Single and combined edits to a minibinder against a Brachyspira tetratricopeptide repeat protein

Target, a tetratricopeptide repeat protein from Brachyspira (possibly one domain of it): MYLNHYEVNKEENKESLTQAEKYLNEGLKLYPNNFELINNYGMLLYFKYKENKKTVDLNNSEIYLKKAIDDSRIKEDIGETYYYLHLVYNEYAKLDENINGYSKEECKNKSDKYLQNSKDLGYKHFMEK

Starting minibinder, 63 residues: MRDLIYFVVKAVVIGAAARSGESHEVEIRFGGRSVRVRVDPESFESISDDEVEEIVDRFERAR

Structure prediction before any mutation:
């Protein structure tokens, strides 16, 4: 087999995401409205988008992350959720087409707002430290 | 990619903890590497960043 480094890493990433998806889906069958599972499923879809560039995964990532925020207002720390919404809107801002009804500038502004929301909640993304 | 490994570890631990009321082991695989991780039911509510980072560090050493 003569796969280059990029192709090998891409397959490894897809396999690891499939494993994560399996465990999250099994949890969601038991607890379909649980914040931790919904939040992590939204994050899963972001990472799937980064690997496959299918815009449906980006749109669904946004939907799940917003659902986690809407459901979690009193009980959970949503700073991480806002950080991933920031990442999703960064990706929207890179697209040549307005797939969500917002211009590139509007997406950039929303991304900046979500990042600020995350910071206001005290979230420190582990890779940024 | 450490960011992806971090997410996969967290997602597998949380999902595994959701399925069981007892402590158990799961195998987490990334490429040709794997680690076995003890998963406690308390992890379903939250897992600390330090706990996830420790598991990720084991992945980077498992070759």
């Amino acid at each position: 087999m003569y796969l280059n480094h990029y192709e090998v890493n891409k397959e490894e990433n897809k396999e690891s995401l499939t494993q994560a998806e399996k465990y999250l889906n099994e949890g969601l069958k038991l607890y379909p409205n649980n914040f931790e599972l919904i939040n992590n499923y939204g994050m899963l879809l972001y990472f799937k988008y980064k690997e496959n560039k299918k815009t449906v995964d980006l749109n669904n990532s946004e939907i799940y992350l917003k659902k986690a925020i809407d459901d979690s207002r009193i009980k959970e720390d949503i700073g991480e959720t806002y950080y991933y919404l920031h990442l999703v809107y960064n990706e929207y801002a890179k697209l040549d087409e307005n797939i969500n009804g917002y211009s590139k500038e509007e997406c950039k502004n929303k991304s900046d707002k979500y990042l600020q929301n995350s910071k206001d909640l005290g979230y420190k993304h582990f890779m940024e430290k | 990619m450490r960011d992806l490994i971090y997410f996969v570890v967290k997602a597998v631990v949380i999902g595994a903890a959701a399925r069981s009321g007892e402590s158990h082991e799961v195998e987490i695989r990334f490429g040709g590497r794997s680690v076995r991780v003890r998963v406690d039911p308390e992890s379903f509510e939250s897992i600390s960043d330090d706990e996830v980072e420790e598991i990720v560090d084991r992945f980077e050493r498992a070759r």

The site was mostly helical. The binder's first helix lay across a largely nonpolar stretch of the target that included Leu17, Tyr23, Leu24, Met43, Leu44 and Phe47, with Lys10 and Arg19 of the binder forming salt bridges to target Glu80 and Glu26. The binder's first strand ran past target Gln19, and its second helix set Phe44 against target Tyr31, Asn34 and Leu37. All structures and outcomes here were computed, and none was checked by experiment. Each candidate was made from, and compared with, the working design, meaning the best one so far.

1. Arg2→Lys/Leu4→Lys/Arg29→Met/Phe44→Asp was tried, and predicted binding dropped. Binder Lys4 kept the leucine's neighbors and added a salt bridge to target Glu51, while positions 2 and 29 held their contacts. Asp44, however, lost the packing against target Tyr31, Asn34 and Leu37. A small charged group probably covered that patch poorly, though the edits were not tested separately.

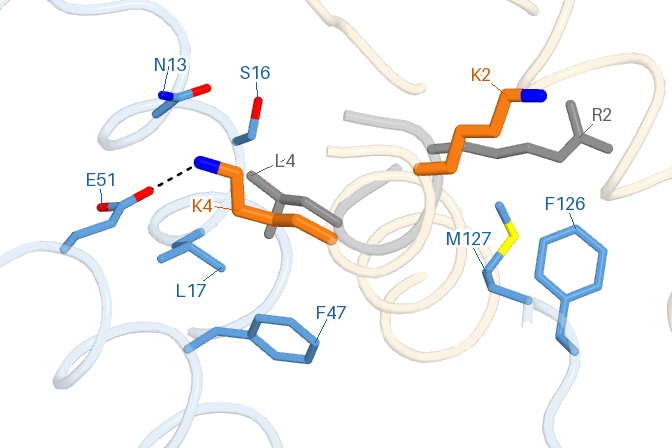
Leu4→Lys and Arg2→Lys near target Leu17, Phe47, Glu51 and Met127, with old side chains in gray, new ones in orange and target residues in blue. In every panel, a dashed line is a polar contact in that particular model; a bond that most other predictions lack is treated as absent in the text.

2. Carrying Val12→Met/Val26→Ala/Glu45→Tyr/Glu53→Arg, the binder was expected to attach less firmly. Its Met12 additionally reached target Ala20, but its first strand lost both backbone hydrogen bonds to target Gln19. Binder Arg53 also put a positive charge near target Lys129. Either the loosened strand or the repulsion could have outweighed the extra packing.

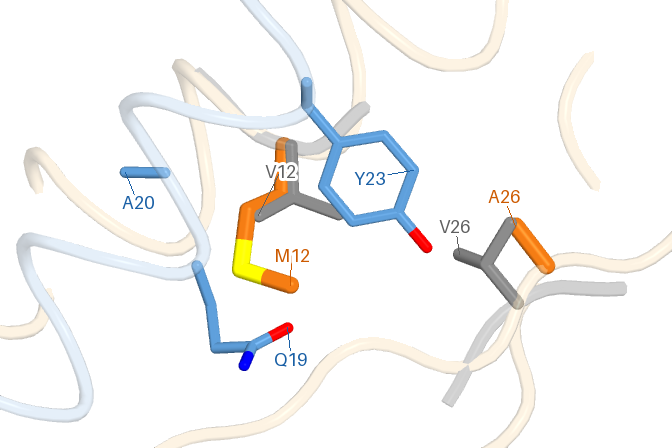
Val12→Met and Val26→Ala with target Gln19, Ala20 and Tyr23.

3. Introducing Arg2→Val/Ala11→Trp left predicted affinity about unchanged. Binder Ala11 had touched target Leu24, whereas the tryptophan spread across Ala20, Leu24, Met43, Leu44 and Phe47 and hydrogen-bonded to Asn40. Binder Val2 gained neighbors too. But the binder shifted, and its Phe7 left target Leu17, Asn40 and Leu44, suggesting that the new ring largely took over space already in use.

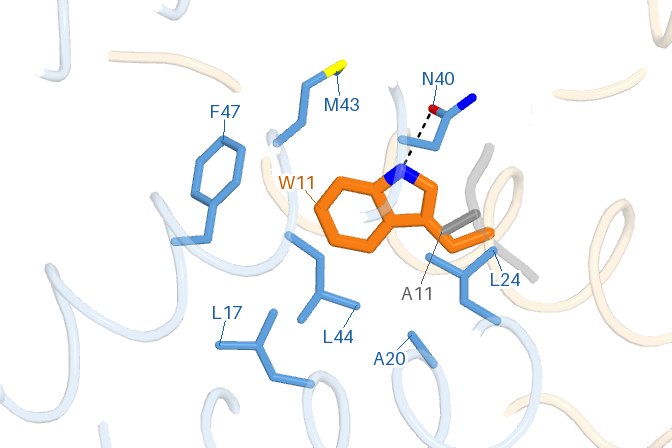
Ala11→Trp among target Ala20, Leu24, Asn40, Met43, Leu44 and Phe47.

4. Phe7→Tyr/Ile14→Asn/Ala16→Trp/Ala18→Trp was likely a major setback. The model could not place the binder reliably, so no new contacts could be read. Two bulky rings had replaced alanines lying against target Tyr23 and Tyr31, and a hydroxyl had been added in the mostly nonpolar pocket around binder Phe7. Crowding was plausible, but no single edit could be blamed.

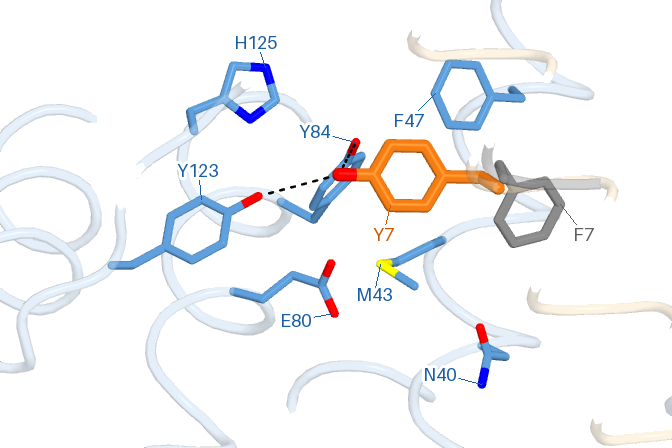
Phe7→Tyr with target Asn40, Met43, Phe47 and Glu80.

5. In the model, Lys10→Gln appeared to leave the binder better at binding the target. The lysine had formed a salt bridge with target Glu80, and the glutamine hydrogen-bonded to both Glu80 and Asn40. An amide can donate and accept hydrogen bonds and costs less to shield from water than a charge, which may have suited this spot beside the nonpolar pocket. This candidate became the working design.

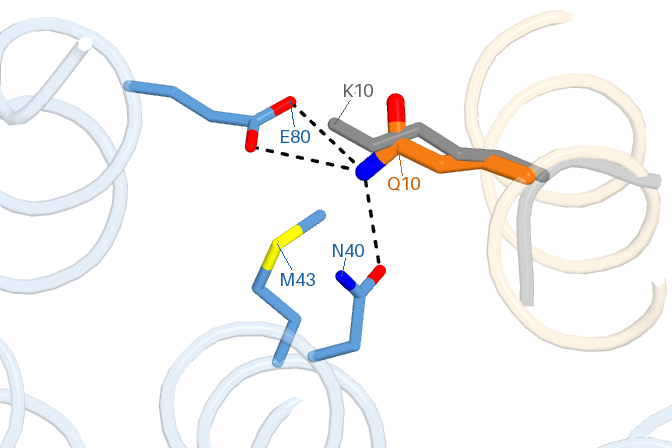
Lys10→Gln with target Asn40, Met43 and Glu80.

6. For Gly15→Glu/Asp49→Phe, the predicted outcome was a large loss of affinity. No dependable binding arrangement emerged. Binder Asp49 had made no lasting contact, whereas Gly15 had grazed target Tyr23 and Leu37. Glycine lets a helix approach its partner closely, so a lack of room for glutamate was the more natural explanation, though an unproven one.

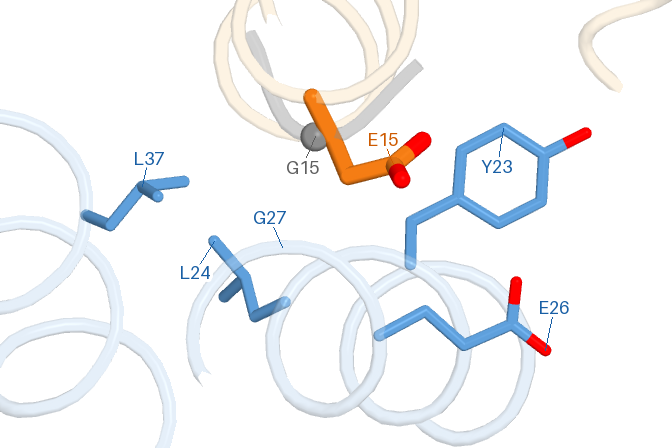
Gly15→Glu with target Tyr23, Leu24, Gly27 and Leu37.

7. With Ile14→Leu/Gly21→Thr/Phe30→Val/Phe44→Leu, modelled binding rose. Binder Leu14 settled against target Glu36 and Asn40, which isoleucine had only brushed, perhaps because leucine branches farther from the backbone. Leu44 kept the phenylalanine's contacts with target Tyr31, Asn34 and Leu37, so a ring seemed unnecessary there. Val30 eased away from target Ser16, and Thr21 stayed clear of the target. Credit belonged to the set, and all four edits entered the working design.

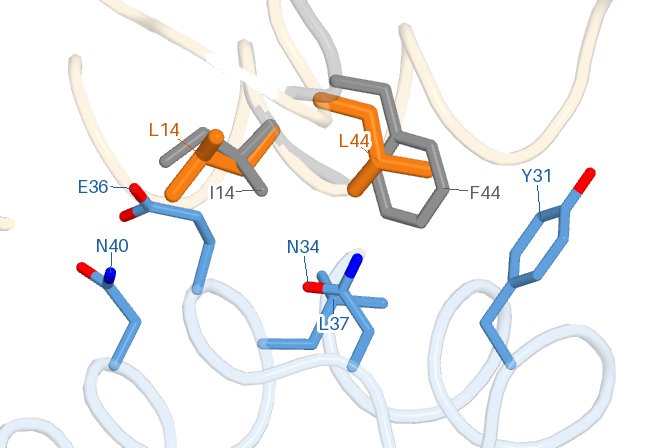
Phe44→Leu and Ile14→Leu with target Tyr31, Asn34, Glu36, Leu37 and Asn40.

8. Bearing Arg19→Leu/Arg29→His, the binder was predicted to attach about as firmly as before. Its Leu19 lost the salt bridge to target Glu26 but still rested on that residue and Tyr23. Binder His29 kept the hydrogen bond to target Gln19, which runs through the backbone, and added some packing there. A small loss and a small gain may have cancelled, and the working design stayed.

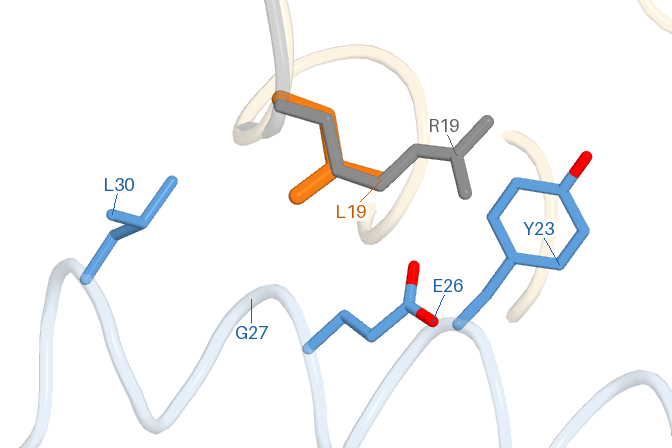
Arg19→Leu with target Tyr23, Glu26, Gly27 and Leu30.

9. Introducing Gln10→Asn/Leu14→Tyr sharply decreased predicted affinity. Binder Asn10, one methylene shorter than glutamine, lost the hydrogen bonds to target Asn40 and Glu80. Tyr14 touched target Glu36 but no longer Asn40, and binder Leu44 slipped off target Asn34. Both edits loosened the hold on Asn40, suggesting that this region needed a particular reach and shape.

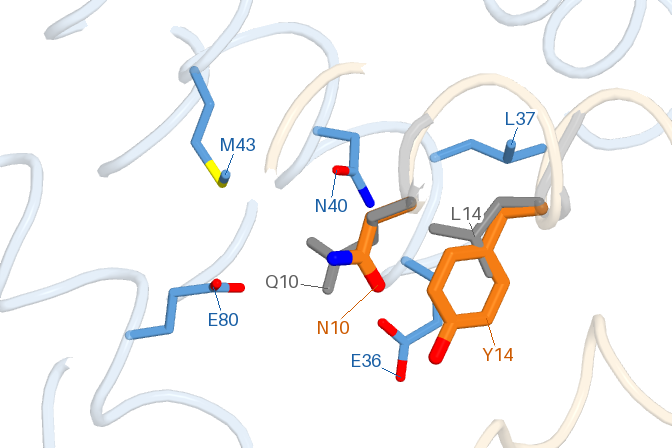
Leu14→Tyr and Gln10→Asn with target Glu36, Asn40 and Glu80.

10. Arg19→Leu alone was likely a setback. The binder's leucine again lay against target Tyr23 and Glu26, with the salt bridge gone. That pairing may have been worth something in this design, and His29 may have offset its loss in candidate 8.

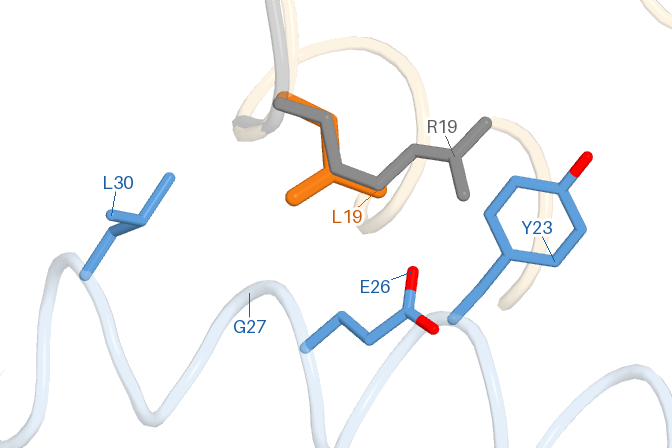
Arg19→Leu beside target Tyr23 and Glu26.

11. In the model, Asp3→Met/Val12→Leu/Leu14→Arg/Arg19→Ile appeared to leave the binder far worse at binding. It docked in a different arrangement, with its Met3 on target Tyr23, Leu12 on Met43 and Phe47, Arg14 hydrogen-bonded to Ser16, and Ile19 on Tyr46 and Phe47. Trading two charged residues for greasy ones, while charging a packed position, may have erased the pattern that oriented the helix.

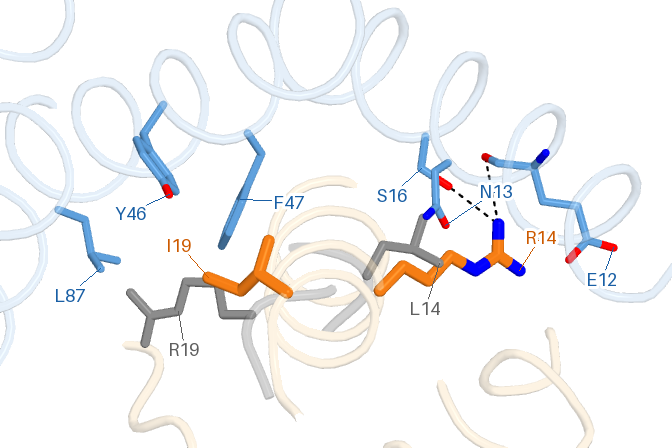
Arg19→Ile and Leu14→Arg near target Ser16, Tyr46 and Phe47, with the old binder laid onto the new pose.

12. For Met1→Ser/Glu54→Ser, the predicted outcome was a gain of affinity. Neither binder position, one at the amino terminus and one in the third helix, touched the target steadily before or after. Binder Arg2 lost its contact with target Met127, and the contacts did not explain the gain. Both serines were carried into the working design.

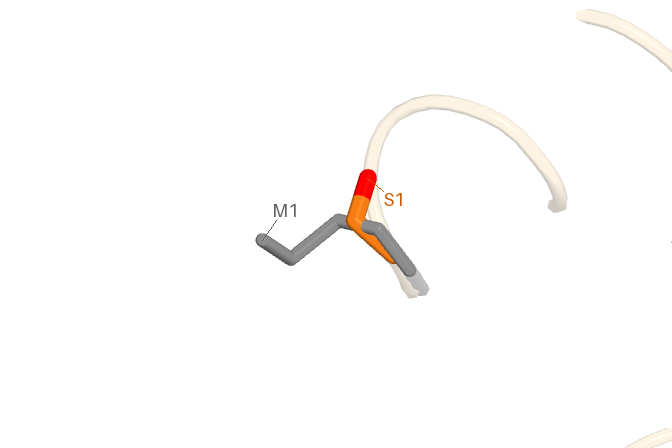
Met1→Ser, with no target residue close enough to be drawn.

13. Arg19→Leu was tried on this new working design, and binding held steady, per the model. Here the binder's arginine had paired with target Glu26 but also sat near the positive Lys22. Leucine removed both the attraction and the repulsion while packing on target Tyr23 and Glu26. That balance could explain the difference from candidate 10, and it suggested that the salt bridge's value depended on its surroundings. Arg19 was retained.

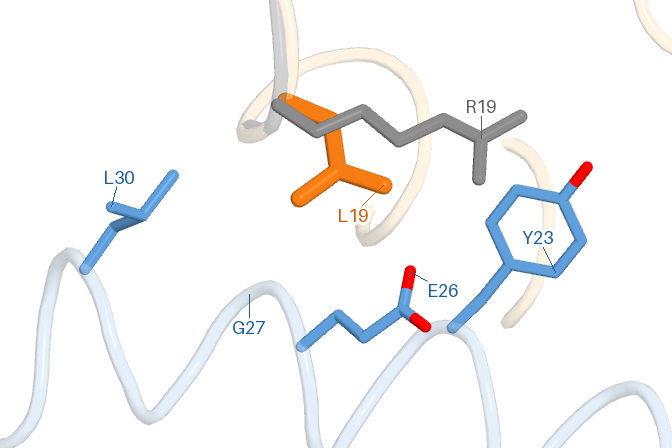
Arg19→Leu near target Tyr23, Glu26 and Leu30.

14. Carrying Leu4→Phe/Gly15→Val, the binder was expected to attach much less firmly. Its Phe4 added target Ser16 to the leucine's contacts, and Val15 pressed on target Tyr23 and Leu24. The binder moved, pulling its Asp3, Phe7 and Val8 off target Phe47, Leu17 and Ser16, respectively. New backbone hydrogen bonds to target Asn34 and Glu36 did not compensate. The valine may have wedged the helix out of place.

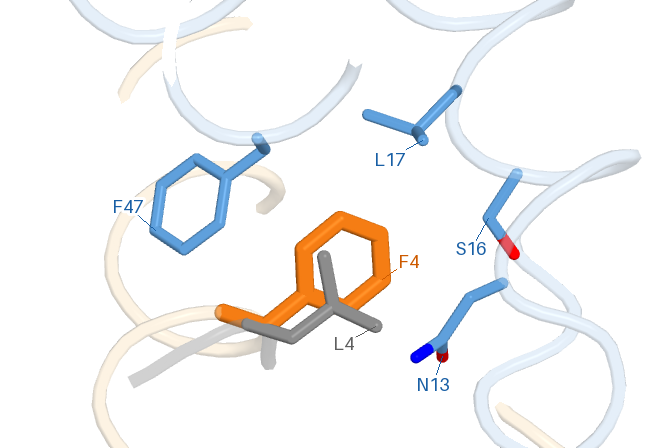
Leu4→Phe with target Asn13, Ser16, Leu17 and Phe47.

15. Introducing Asp3→Glu/Arg19→His/Arg29→Pro/Glu45→Ala greatly decreased predicted affinity. Binder Glu3 kept the hydrogen bond to target His125, but His19 lost the salt bridge to target Glu26. Pro29 lost both a salt bridge to target Glu15 and the backbone hydrogen bond to Gln19, and the first helix's packing around target Ala20 thinned. Proline lacks a backbone NH and fits strands poorly, making it a leading suspect among the four.

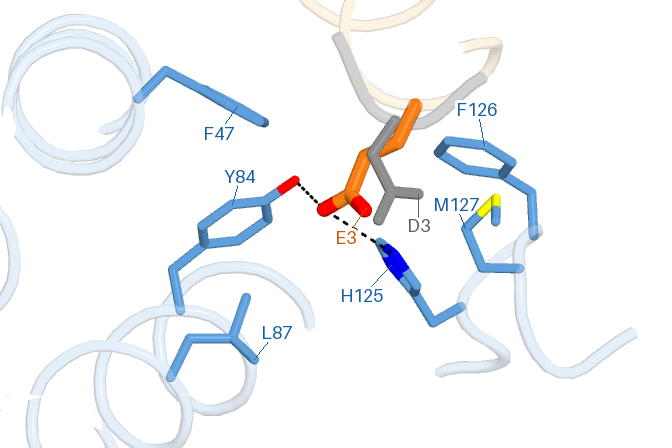
Asp3→Glu with target Phe47, His125, Phe126 and Met127.

16. Gly15→Met was likely a severe setback. The methionine lay against target Tyr23 and Glu26, but the binder shifted, separating its Ala11 from target Ala20, Val12 from Gln19, and Ala16 from Tyr23. As a lone edit, this showed that filling position 15 could by itself displace the helix in the model, presumably because even a flexible side chain found too little room.

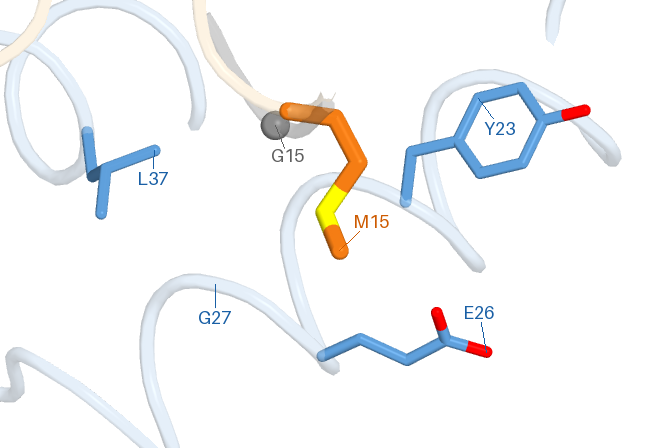
Gly15→Met with target Tyr23, Glu26, Gly27 and Leu37.

17. In the model, Phe7→Glu appeared to leave the binder worse at binding. The glutamate still touched target Asn40, Met43, Leu44 and Phe47 but no longer reached Leu17 or Ala20, and binder Gln10 lost its hydrogen bond to target Glu80. A carboxylate probably filled this greasy pocket less well than the ring did, and it would be costly to bury.

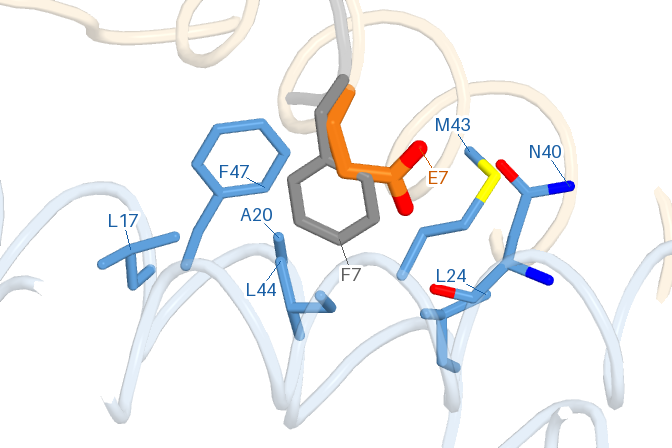
Phe7→Glu among target Leu17, Ala20, Met43, Leu44 and Phe47.

18. For Gly15→Tyr/Ala18→Tyr, the predicted outcome was a steep loss of affinity. Binder Tyr18 packed widely, including on target Leu30, Tyr31 and Leu37, and hydrogen-bonded to the backbone of Tyr23 and Gly27. Binder Tyr15 met target Tyr6 and Tyr23. Yet the binder moved again, its Phe7 leaving target Leu17, Val12 leaving Gln19 and Ala16 leaving Tyr23. The new contacts apparently came at the expense of the original fit.

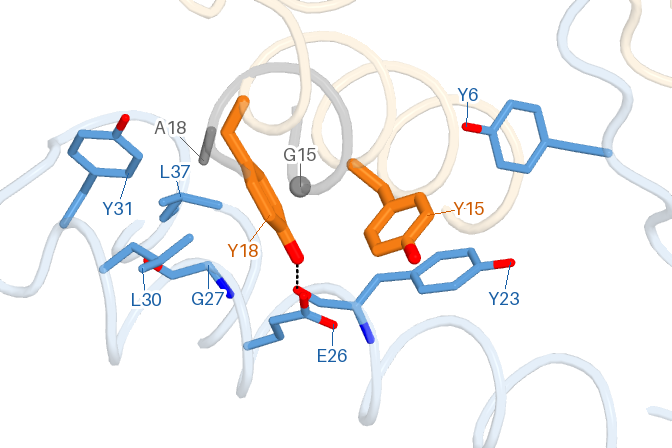
Ala18→Tyr and Gly15→Tyr with target Tyr6, Tyr23, Gly27, Leu30 and Tyr31.

19. With Val12→Thr/Ile47→Leu, modelled binding stayed about level. Binder Thr12, similar in shape to valine, remained on target Tyr23 but left Gln19, and Leu47 gave up a faint touch on target Glu36. Binder Val26 gained packing on target Tyr23, while Ala11 and Leu14 lost some elsewhere. These small exchanges seemed to balance, and neither edit was kept.

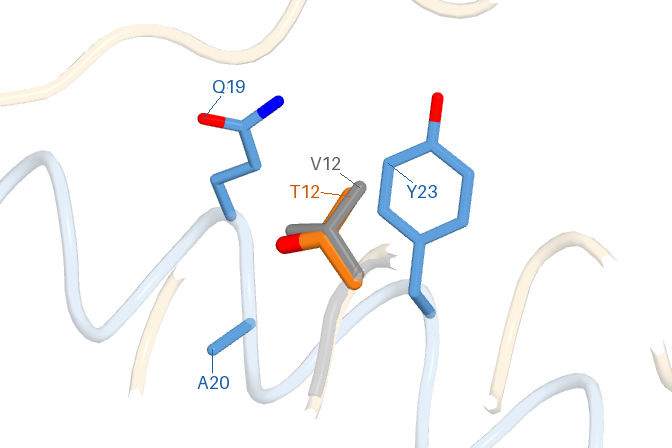
Val12→Thr with target Gln19, Ala20 and Tyr23.

The best design overall was candidate 12, which carried Met1→Ser/Lys10→Gln/Ile14→Leu/Gly21→Thr/Phe30→Val/Phe44→Leu/Glu54→Ser. It was predicted to bind far better than the starting design, with a confidently modelled interface.

Final sequence: SRDLIYFVVQAVVLGAAARSTESHEVEIRVGGRSVRVRVDPESLESISDDEVESIVDRFERAR

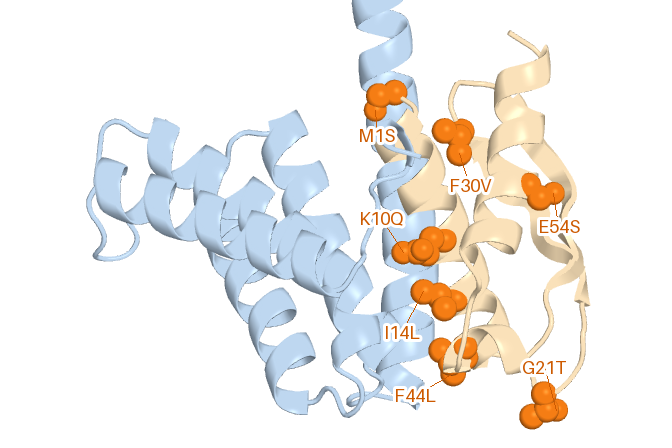
The whole final complex, with the target in pale blue, the binder in pale orange and side chains that differ from the start as orange spheres.

For this target, the predictions favored a closely seated first helix with a nonpolar face. Binder Phe7 filled the pocket formed by target Leu17, Ala20, Met43, Leu44 and Phe47, flanked by binder Leu4, Val8, Ala11 and Val12. Beside it, glutamine at binder position 10 was preferred to lysine, linking target Asn40 and Glu80. Leucines at positions 14 and 44, adopted together with other edits, covered the stretch from target Tyr31 to Asn40. Small residues suited the approach to target Tyr23 and Tyr31, with alanines at binder positions 16 and 18 and, above all, glycine at 15, where every candidate with a replacement was predicted to be far worse.

Around that core, the favored design had polar contacts from binder Asp3 to target His125, Arg29 to Glu15, Glu53 to Lys129, and the first strand's backbone to Gln19. The salt bridge from binder Arg19 to target Glu26 was only sometimes predicted to help. The predictions argued against any side chain at position 15 and an acid at 7. Less certainly, since these came with other edits, they disfavored a shorter amide at 10, a charge at 14 or 44, proline at 29, and a positive residue facing target Lys129. Bulk that added contacts but moved the helix never brought a predicted gain.